Target, 8-oxo-dGTP diphosphatase from Candidatus Pelagibacterales: MKIIYVSSCLLKKSNKVLITSRPKGKFLSGFWELPGGKLFNNESFEDCAVRELYEEIGVNINKTDLKNIDLITHRYKKNIIVMMIYLVEYWSGKIKLKEKQQLNWINAKQTKQFNFLPGSQMVFDRIYENYYKFFK

Starting nanobody (VHH): QVQLQESGGGLVQPGGSLRLSCTASESLSSINLMGWYRQISGKERELVARIWIKLDYIDYSDSVKGRFTITRDNTKNTVYLQMNSLKRGDTAVYYCNARFRRNGKLQEIWGQGTQVTVSS

Co-folded model of the target and the binder:
Amino acid sequence: MKIIYVSSCLLKKSNKVLITSRPKGKFLSGFWELPGGKLFNNESFEDCAVRELYEEIGVNINKTDLKNIDLITHRYKKNIIVMMIYLVEYWSGKIKLKEKQQLNWINAKQTKQFNFLPGSQMVFDRIYENYYKFFK
Amino acid sequence: QVQLQESGGGLVQPGGSLRLSCTASESLSSINLMGWYRQISGKERELVARIWIKLDYIDYSDSVKGRFTITRDNTKNTVYLQMNSLKRGDTAVYYCNARFRRNGKLQEIWGQGTQVTVSS
Repeated sequence: MKIIYVSSCLLKKSNKVLITSRPKGKFLSGFWELPGGKLFNNESFEDCAVRELYEEIGVNINKTDLKNIDLITHRYKKNIIVMMIYLVEYWSGKIKLKEKQQLNWINAKQTKQFNFLPGSQMVFDRIYENYYKFFK
Repeated sequence: QVQLQESGGGLVQPGGSLRLSCTASESLSSINLMGWYRQISGKERELVARIWIKLDYIDYSDSVKGRFTITRDNTKNTVYLQMNSLKRGDTAVYYCNARFRRNGKLQEIWGQGTQVTVSS
């Protein structure tokens, strides 16, 4: 059994958050997720969040602008997944899709229109219960 | 169009068991997400259990964890919900749900529902 550490980010603009698709033709194409990824060895959750946002969508984030809003743990096969969830309201740089993925900005009601990967679905399930704070 | 056929509901005593079945009209391999929702009288439809088919990842609502088990049989295009240690609060209409892509578009379908009644 391994523990896999993940940073996952809710980039918020007004009452919407950013989601990205799995690239066309890849395993699980047609699913959507929050930007983020697994920690490298010797990487903090915050460093991972900053790195993944730059790598995936080309934006620069100061670590002091990362707001930890949740910690989600779940089991997948033989692994325990530990996901640190960050709210991000400020960034610099222009959002650029660096792979053949799609991008959408969605509000709370629109979350039901997408198939999310399990980790991202858990985030939206929790936010939906408290959506007033995030989607107002 | 994909169709879902539910079965297995009924009347059961508290502490009893039931097994619901949901058969899809096509291969489960073409379905992204499948699961069970329920509507308790006077309440909104709520998640019971769901499975990401290609990942074999299963998620249960907290109210049924440890008592209900979702499984599947790919050869019969069927998803099952084994409901053990049933409580009066589990009384509801249970709906099968499937989500899949057709021609690049997300489709969602629901079964007709099957009544589960837990009563002494």

Residues are numbered sequentially along each chain, not by an antibody scheme. All structures and binding effects were computed, not measured, and may be mistaken.

The site comprised the target's loop from Phe27 to Phe31, the strand around His74 and Tyr76, and a helix-and-loop stretch from Lys112 to Asp125. The starting nanobody met it with Asn32 in CDR1; Arg50, Trp52, Leu55, Tyr57 and Asp59 in CDR2; and Arg99, Arg101 and Leu106 in CDR3. Each round modified the best design so far and was compared with it.

## Round 1: position 101

Changing arginine 101 to asparagine in CDR3 was predicted to improve binding. The arginine had rested against the target's Gly30, which the asparagine only grazed. No new contact explained the gain, though shedding a long, charged side chain that had no acidic partner may have helped. Asn101 was carried forward.

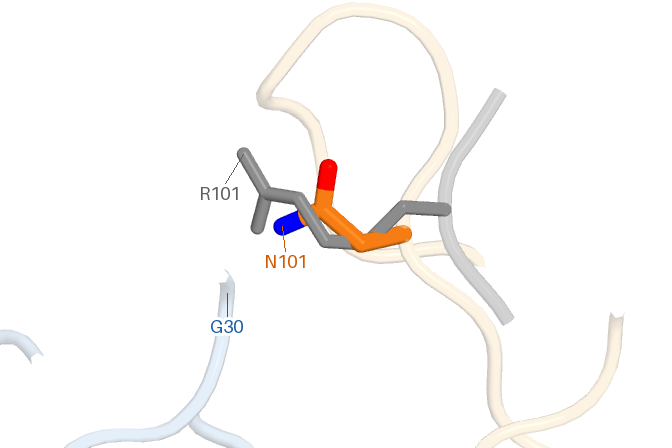
Arginine 101 to asparagine beside the target's Gly30, with the old side chain in gray, the new one in orange and target residues in blue. Here and below, any dashes link polar atoms that lie close in one sampled model; the text goes by what most predictions agree on, which may be fewer bonds.

## Round 2: position 32

Asparagine 32 to isoleucine, in CDR1, came out behind in the prediction. Isoleucine lay against the target's Phe31 and Asn115 but could not reproduce asparagine's hydrogen bond to Asn115. The binder's Trp52 also lost contact with the target's Leu117. A purely hydrophobic, branched side chain may fit this partly polar spot poorly, and the change was dropped.

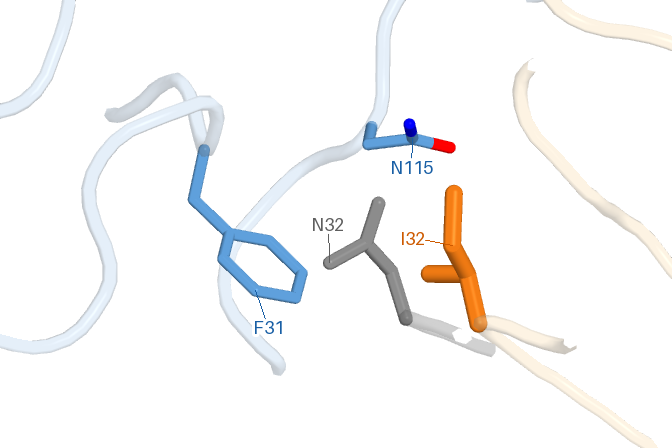
Asparagine 32 to isoleucine, with the target's Phe31 and Asn115.

## Round 3: position 57

The CDR2 change of tyrosine 57 to histidine was predicted to be strongly deleterious. Tyrosine had hydrogen-bonded to the target's His74 and packed against His74, Tyr76, Pro118 and Met122. Histidine reached only Tyr76 and Pro118, and the backbone hydrogen bond from the binder's Leu55 to Tyr76 disappeared. The smaller ring was probably unable to span this patch. Tyr57 stayed.

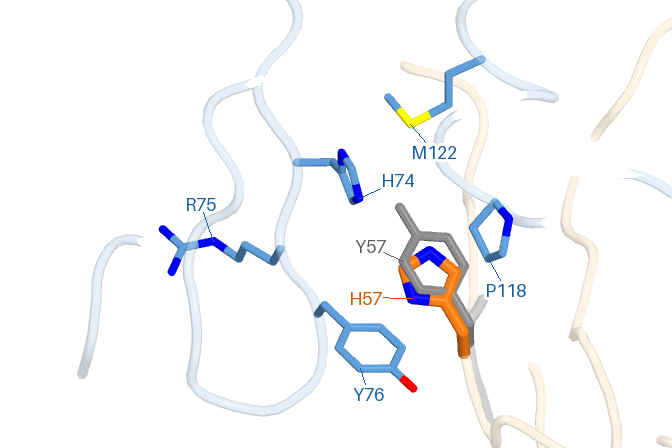
Tyrosine 57 to histidine, with the target's His74, Arg75, Tyr76, Pro118 and Met122.

## Round 4: position 101

Asparagine 101 to leucine was predicted to be neutral. Leucine restored closer contact with the target's Gly30, and the binder's Leu106 picked up the target's Asn115. Glycine offers little surface to bury, which may be why a hydrophobic neighbor brought no advantage. Asn101 was retained.

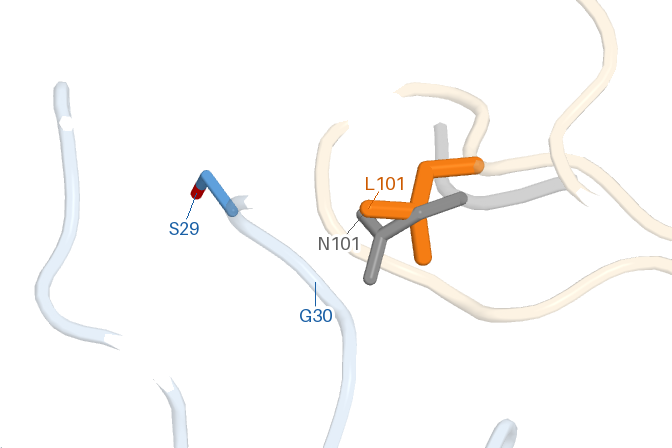
Asparagine 101 to leucine, with the target's Ser29 and Gly30.

## Round 5: position 99

With arginine 99 changed to alanine in CDR3, the design came out far behind in the prediction. Arginine had hydrogen-bonded to the target's backbone at Lys112 and Phe114 and lain against Asn115. The variant could not be placed reliably on the target, so its contacts were unknown. Alanine's methyl group cannot form hydrogen bonds, a plausible cause. Arg99 stayed.

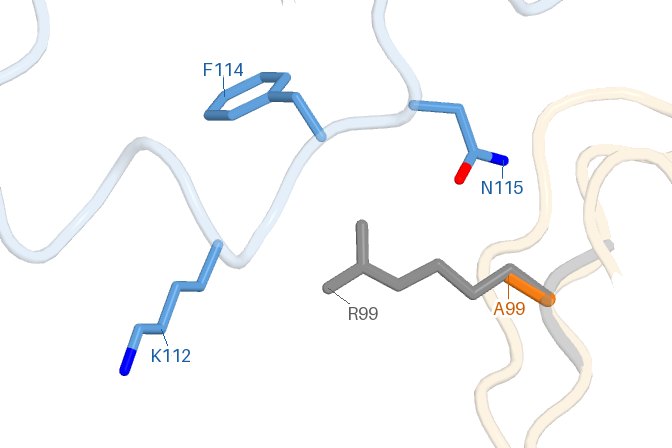
Arginine 99 to alanine, with the variant laid onto the earlier design's pose beside the target's Lys112, Phe114 and Asn115.

## Round 6: positions 32 and 99

Asparagine 32 to aspartate, together with arginine 99 to valine, was predicted to impair binding severely. Asp32 contacted the target's Leu28 and Phe31 with no hydrogen bond to Asn115, while Val99 lost arginine's backbone bonds and only brushed Phe31.

The nanobody shifted, gaining some packing on the target's Phe27, Phe31 and Phe116. However, its Arg50 lost a salt bridge to the target's Asp125, and its Trp52 lost both contact with Gln121 and a hydrogen bond to the Phe116 backbone. The damage could not be assigned to either change alone, and both were discarded.

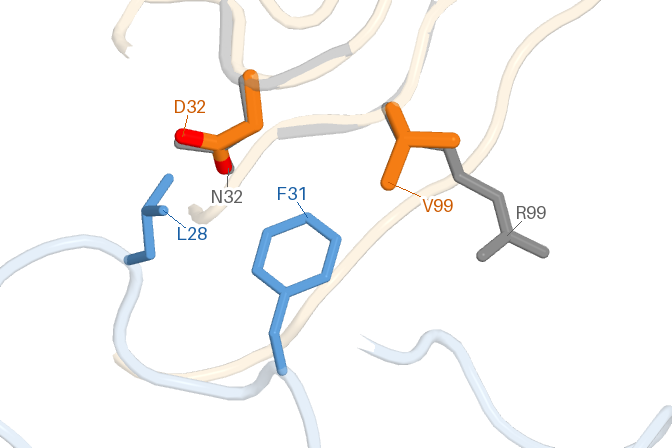
Asparagine 32 to aspartate and arginine 99 to valine, with the old binder laid onto the new pose beside the target's Leu28 and Phe31.

## Round 7: position 99

For arginine 99 to threonine, the predicted effect was neutral. Threonine gave up the bonds to the target's backbone but hydrogen-bonded to Asn115, which the binder's Leu106 now also touched. Set against the alanine and valine variants, this suggested that hydrogen bonding mattered more here than length or charge. With no gain, Arg99 was kept.

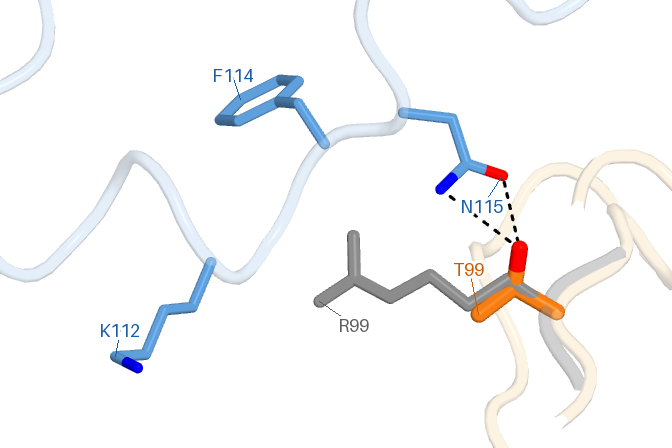
Arginine 99 to threonine, with the target's Lys112, Phe114 and Asn115.

## Round 8: position 50

Replacing arginine 50 with threonine in CDR2 was predicted to be highly deleterious. Arginine had lain along the target's Gln121 and formed the salt bridge with Asp125; no dependable pose emerged without it. A short, uncharged side chain presumably could neither reach Asp125 nor offset the binder's Asp59, which sat close to that like charge. Arg50 remained.

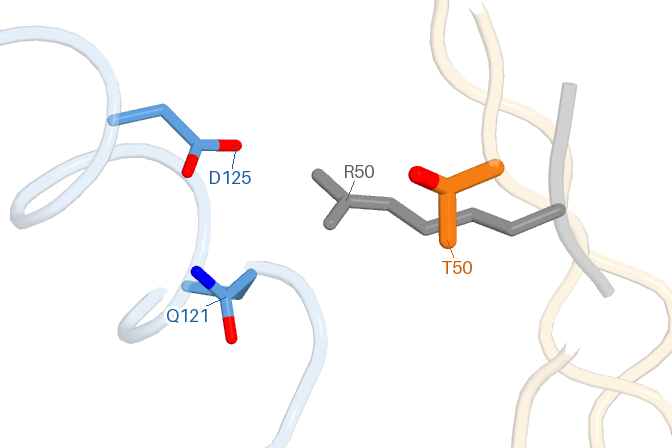
Arginine 50 to threonine, with the target's Gln121 and Asp125.

## Round 9: position 57

Tyrosine 57 to tryptophan came out about level in the prediction. Tryptophan preserved the hydrogen bond to the target's His74 and all of tyrosine's packing, and extended to Ile81. The backbone of the binder's Ile58 also bonded to His74. Either large, hydrogen-bonding aromatic seemed to suit the patch, but the additional contacts brought no evident benefit, so Tyr57 was kept.

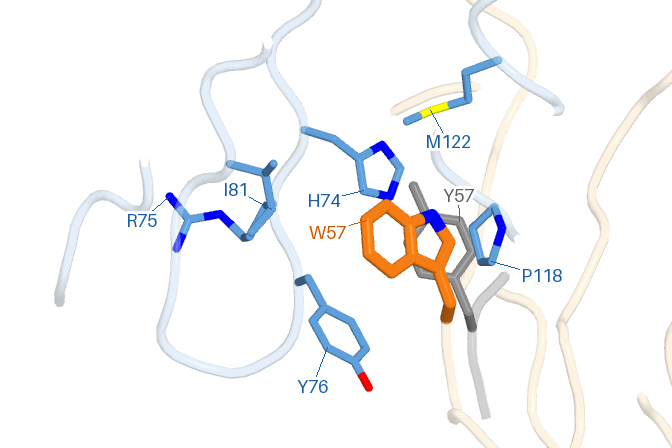
Tyrosine 57 to tryptophan, with the target's His74, Arg75, Tyr76, Ile81, Pro118 and Met122.

## Round 10: positions 50 and 55

Arginine 50 to histidine and leucine 55 to threonine, both in CDR2, were together predicted to impair binding greatly. The variant's placement was too uncertain to assign contacts. Histidine, shorter and mostly uncharged, was unlikely to sustain the salt bridge to the target's Asp125. Threonine offered less hydrophobic surface where leucine had nestled among the target's Phe27, Leu28, Tyr76 and Pro118. Given round 8, losing arginine could have sufficed, so the effect of Thr55 stayed unresolved. Neither change was adopted.

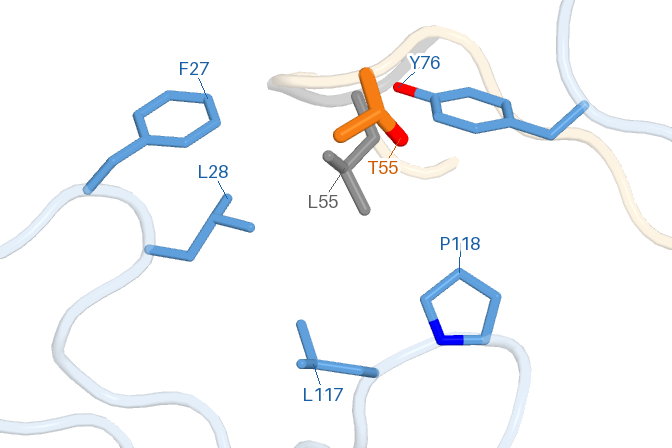
Leucine 55 to threonine, with the variant laid onto the earlier design's pose beside the target's Phe27, Leu28, Tyr76, Leu117 and Pro118.

## Round 11: position 106

Leucine 106 to phenylalanine, in CDR3, was predicted to be beneficial. Leucine had covered the target's Gln113 and Phe114, and the ring extended this to Asn115. The binder's Asn32 traded its hydrogen bond to Asn115 for packing, and Arg99 lost its bonds to the target's backbone. Leucine had also reached Asn115 in variants that showed no gain, so the broader, flatter surface of the ring may have been what counted. Phe106 was carried forward.

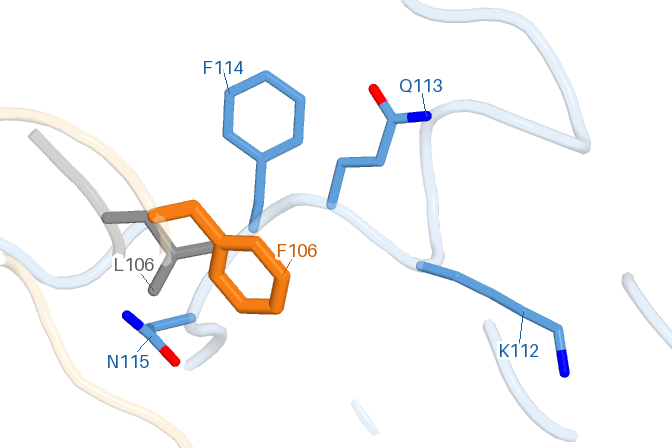
Leucine 106 to phenylalanine, with the target's Lys112, Gln113, Phe114 and Asn115.

## Round 12: positions 57 and 101

The combination of tyrosine 57 to phenylalanine and asparagine 101 to isoleucine came out behind in the prediction. Phe57 kept tyrosine's packing but lacked the hydroxyl for bonding to the target's His74. In the best design so far, Asn101 now hydrogen-bonded to the target's Gly30 backbone and Asn115, whereas isoleucine merely skimmed these residues. Either loss of polar contact could have been responsible, and both changes were dropped.

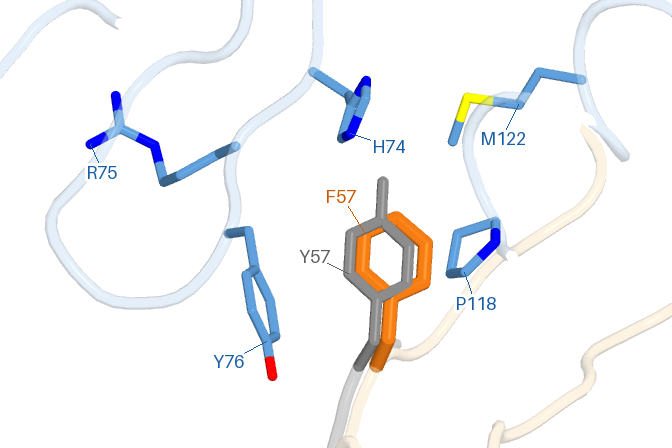
Tyrosine 57 to phenylalanine, with the target's His74, Arg75, Tyr76, Pro118 and Met122.

## Round 13: positions 32 and 33

In CDR1, asparagine 32 to histidine with leucine 33 to isoleucine was predicted to improve binding. Histidine maintained the packing on the target's Phe31 and Asn115 and added a hydrogen bond to the Ser29 backbone. Ile33 settled against Phe31, where leucine had made no consistent target contact. Both plausibly tightened the hold on this loop, though their contributions were not separated. The pair was carried forward.

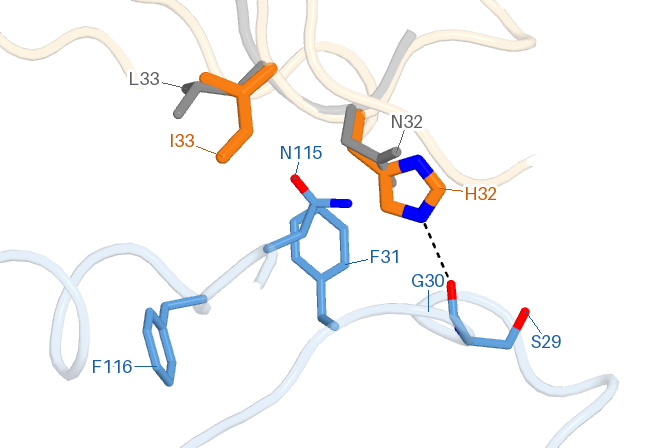
Asparagine 32 to histidine and leucine 33 to isoleucine, with the target's Ser29, Gly30, Phe31, Asn115 and Phe116.

## Round 14: positions 100 and 101

Phenylalanine 100 to isoleucine and asparagine 101 to serine, both in CDR3, together came out ahead in the prediction. Residue 100 had only glancing contact with the target's Asn115 before and after. Serine rested on the target's Gly30 without asparagine's hydrogen bonds, while the binder's Arg99 gained one to Asn115. Smaller neighbors may have let Arg99 settle better, but the contacts did not clearly explain the gain. Both changes were kept.

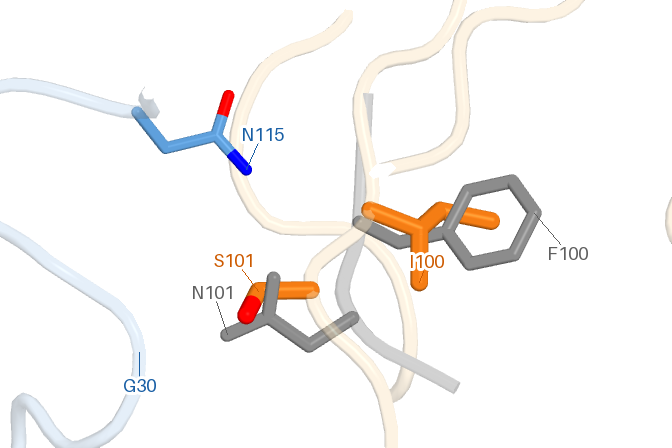
Asparagine 101 to serine and phenylalanine 100 to isoleucine, with the target's Gly30 and Asn115.

## Round 15: position 55

Leucine 55 to isoleucine was predicted to leave binding essentially unchanged. Isoleucine exchanged packing on the target's Leu28 and Tyr76 for Phe27, while preserving the Pro118 contact and the backbone hydrogen bond to Tyr76. This hydrophobic patch apparently accepted either shape, and Leu55 was retained.

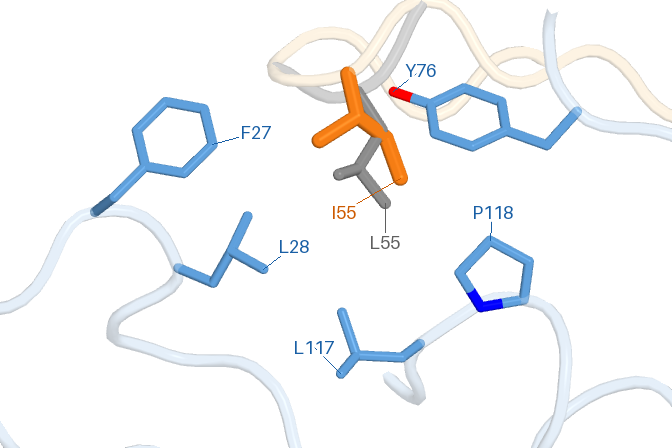
Leucine 55 to isoleucine, with the target's Phe27, Leu28, Tyr76, Leu117 and Pro118.

## The resulting design

The best design overall came from round 14: QVQLQESGGGLVQPGGSLRLSCTASESLSSIHIMGWYRQISGKERELVARIWIKLDYIDYSDSVKGRFTITRDNTKNTVYLQMNSLKRGDTAVYYCNARISRNGKFQEIWGQGTQVTVSS

It differed from the start at His32, Ile33, Ile100, Ser101 and Phe106, and came out far ahead of it in the prediction, with a confidently modelled interface. In this model, Arg99 again bonded to the target's backbone at Lys112 and Phe114.

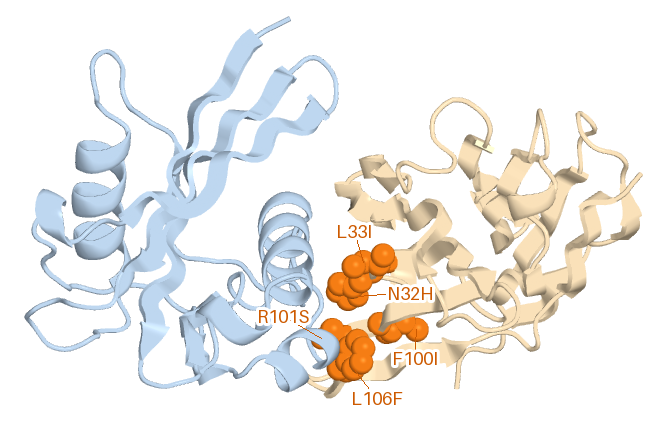
The whole final complex, with the target in pale blue, the binder in pale orange and side chains that differ from the start as orange spheres.

## What the target wants

The predictions favored preserving the binder's CDR2 core. That meant a long, positive side chain at 50 for the target's Asp125, and tyrosine or tryptophan at 57 to cover Tyr76, Pro118 and Met122 while bonding to His74. Leucine or isoleucine served at 55. Trp52 lay against the target's Phe31, Pro118 and Gln121, but was never varied.

Around that core, the predictions favored a hydrogen-bonding side chain at 99, either arginine or threonine, and an aromatic ring at 106 over the target's Gln113 and Asn115. His32 with Ile33 suited the target's Phe31 loop, and Ser101 with Ile100 was preferred beside Gly30, each supported only as a pair.

The predictions argued against threonine at 50, histidine at 57, alanine at 99, isoleucine at 32 and arginine at 101. Additional contacts alone did not reliably improve predicted binding.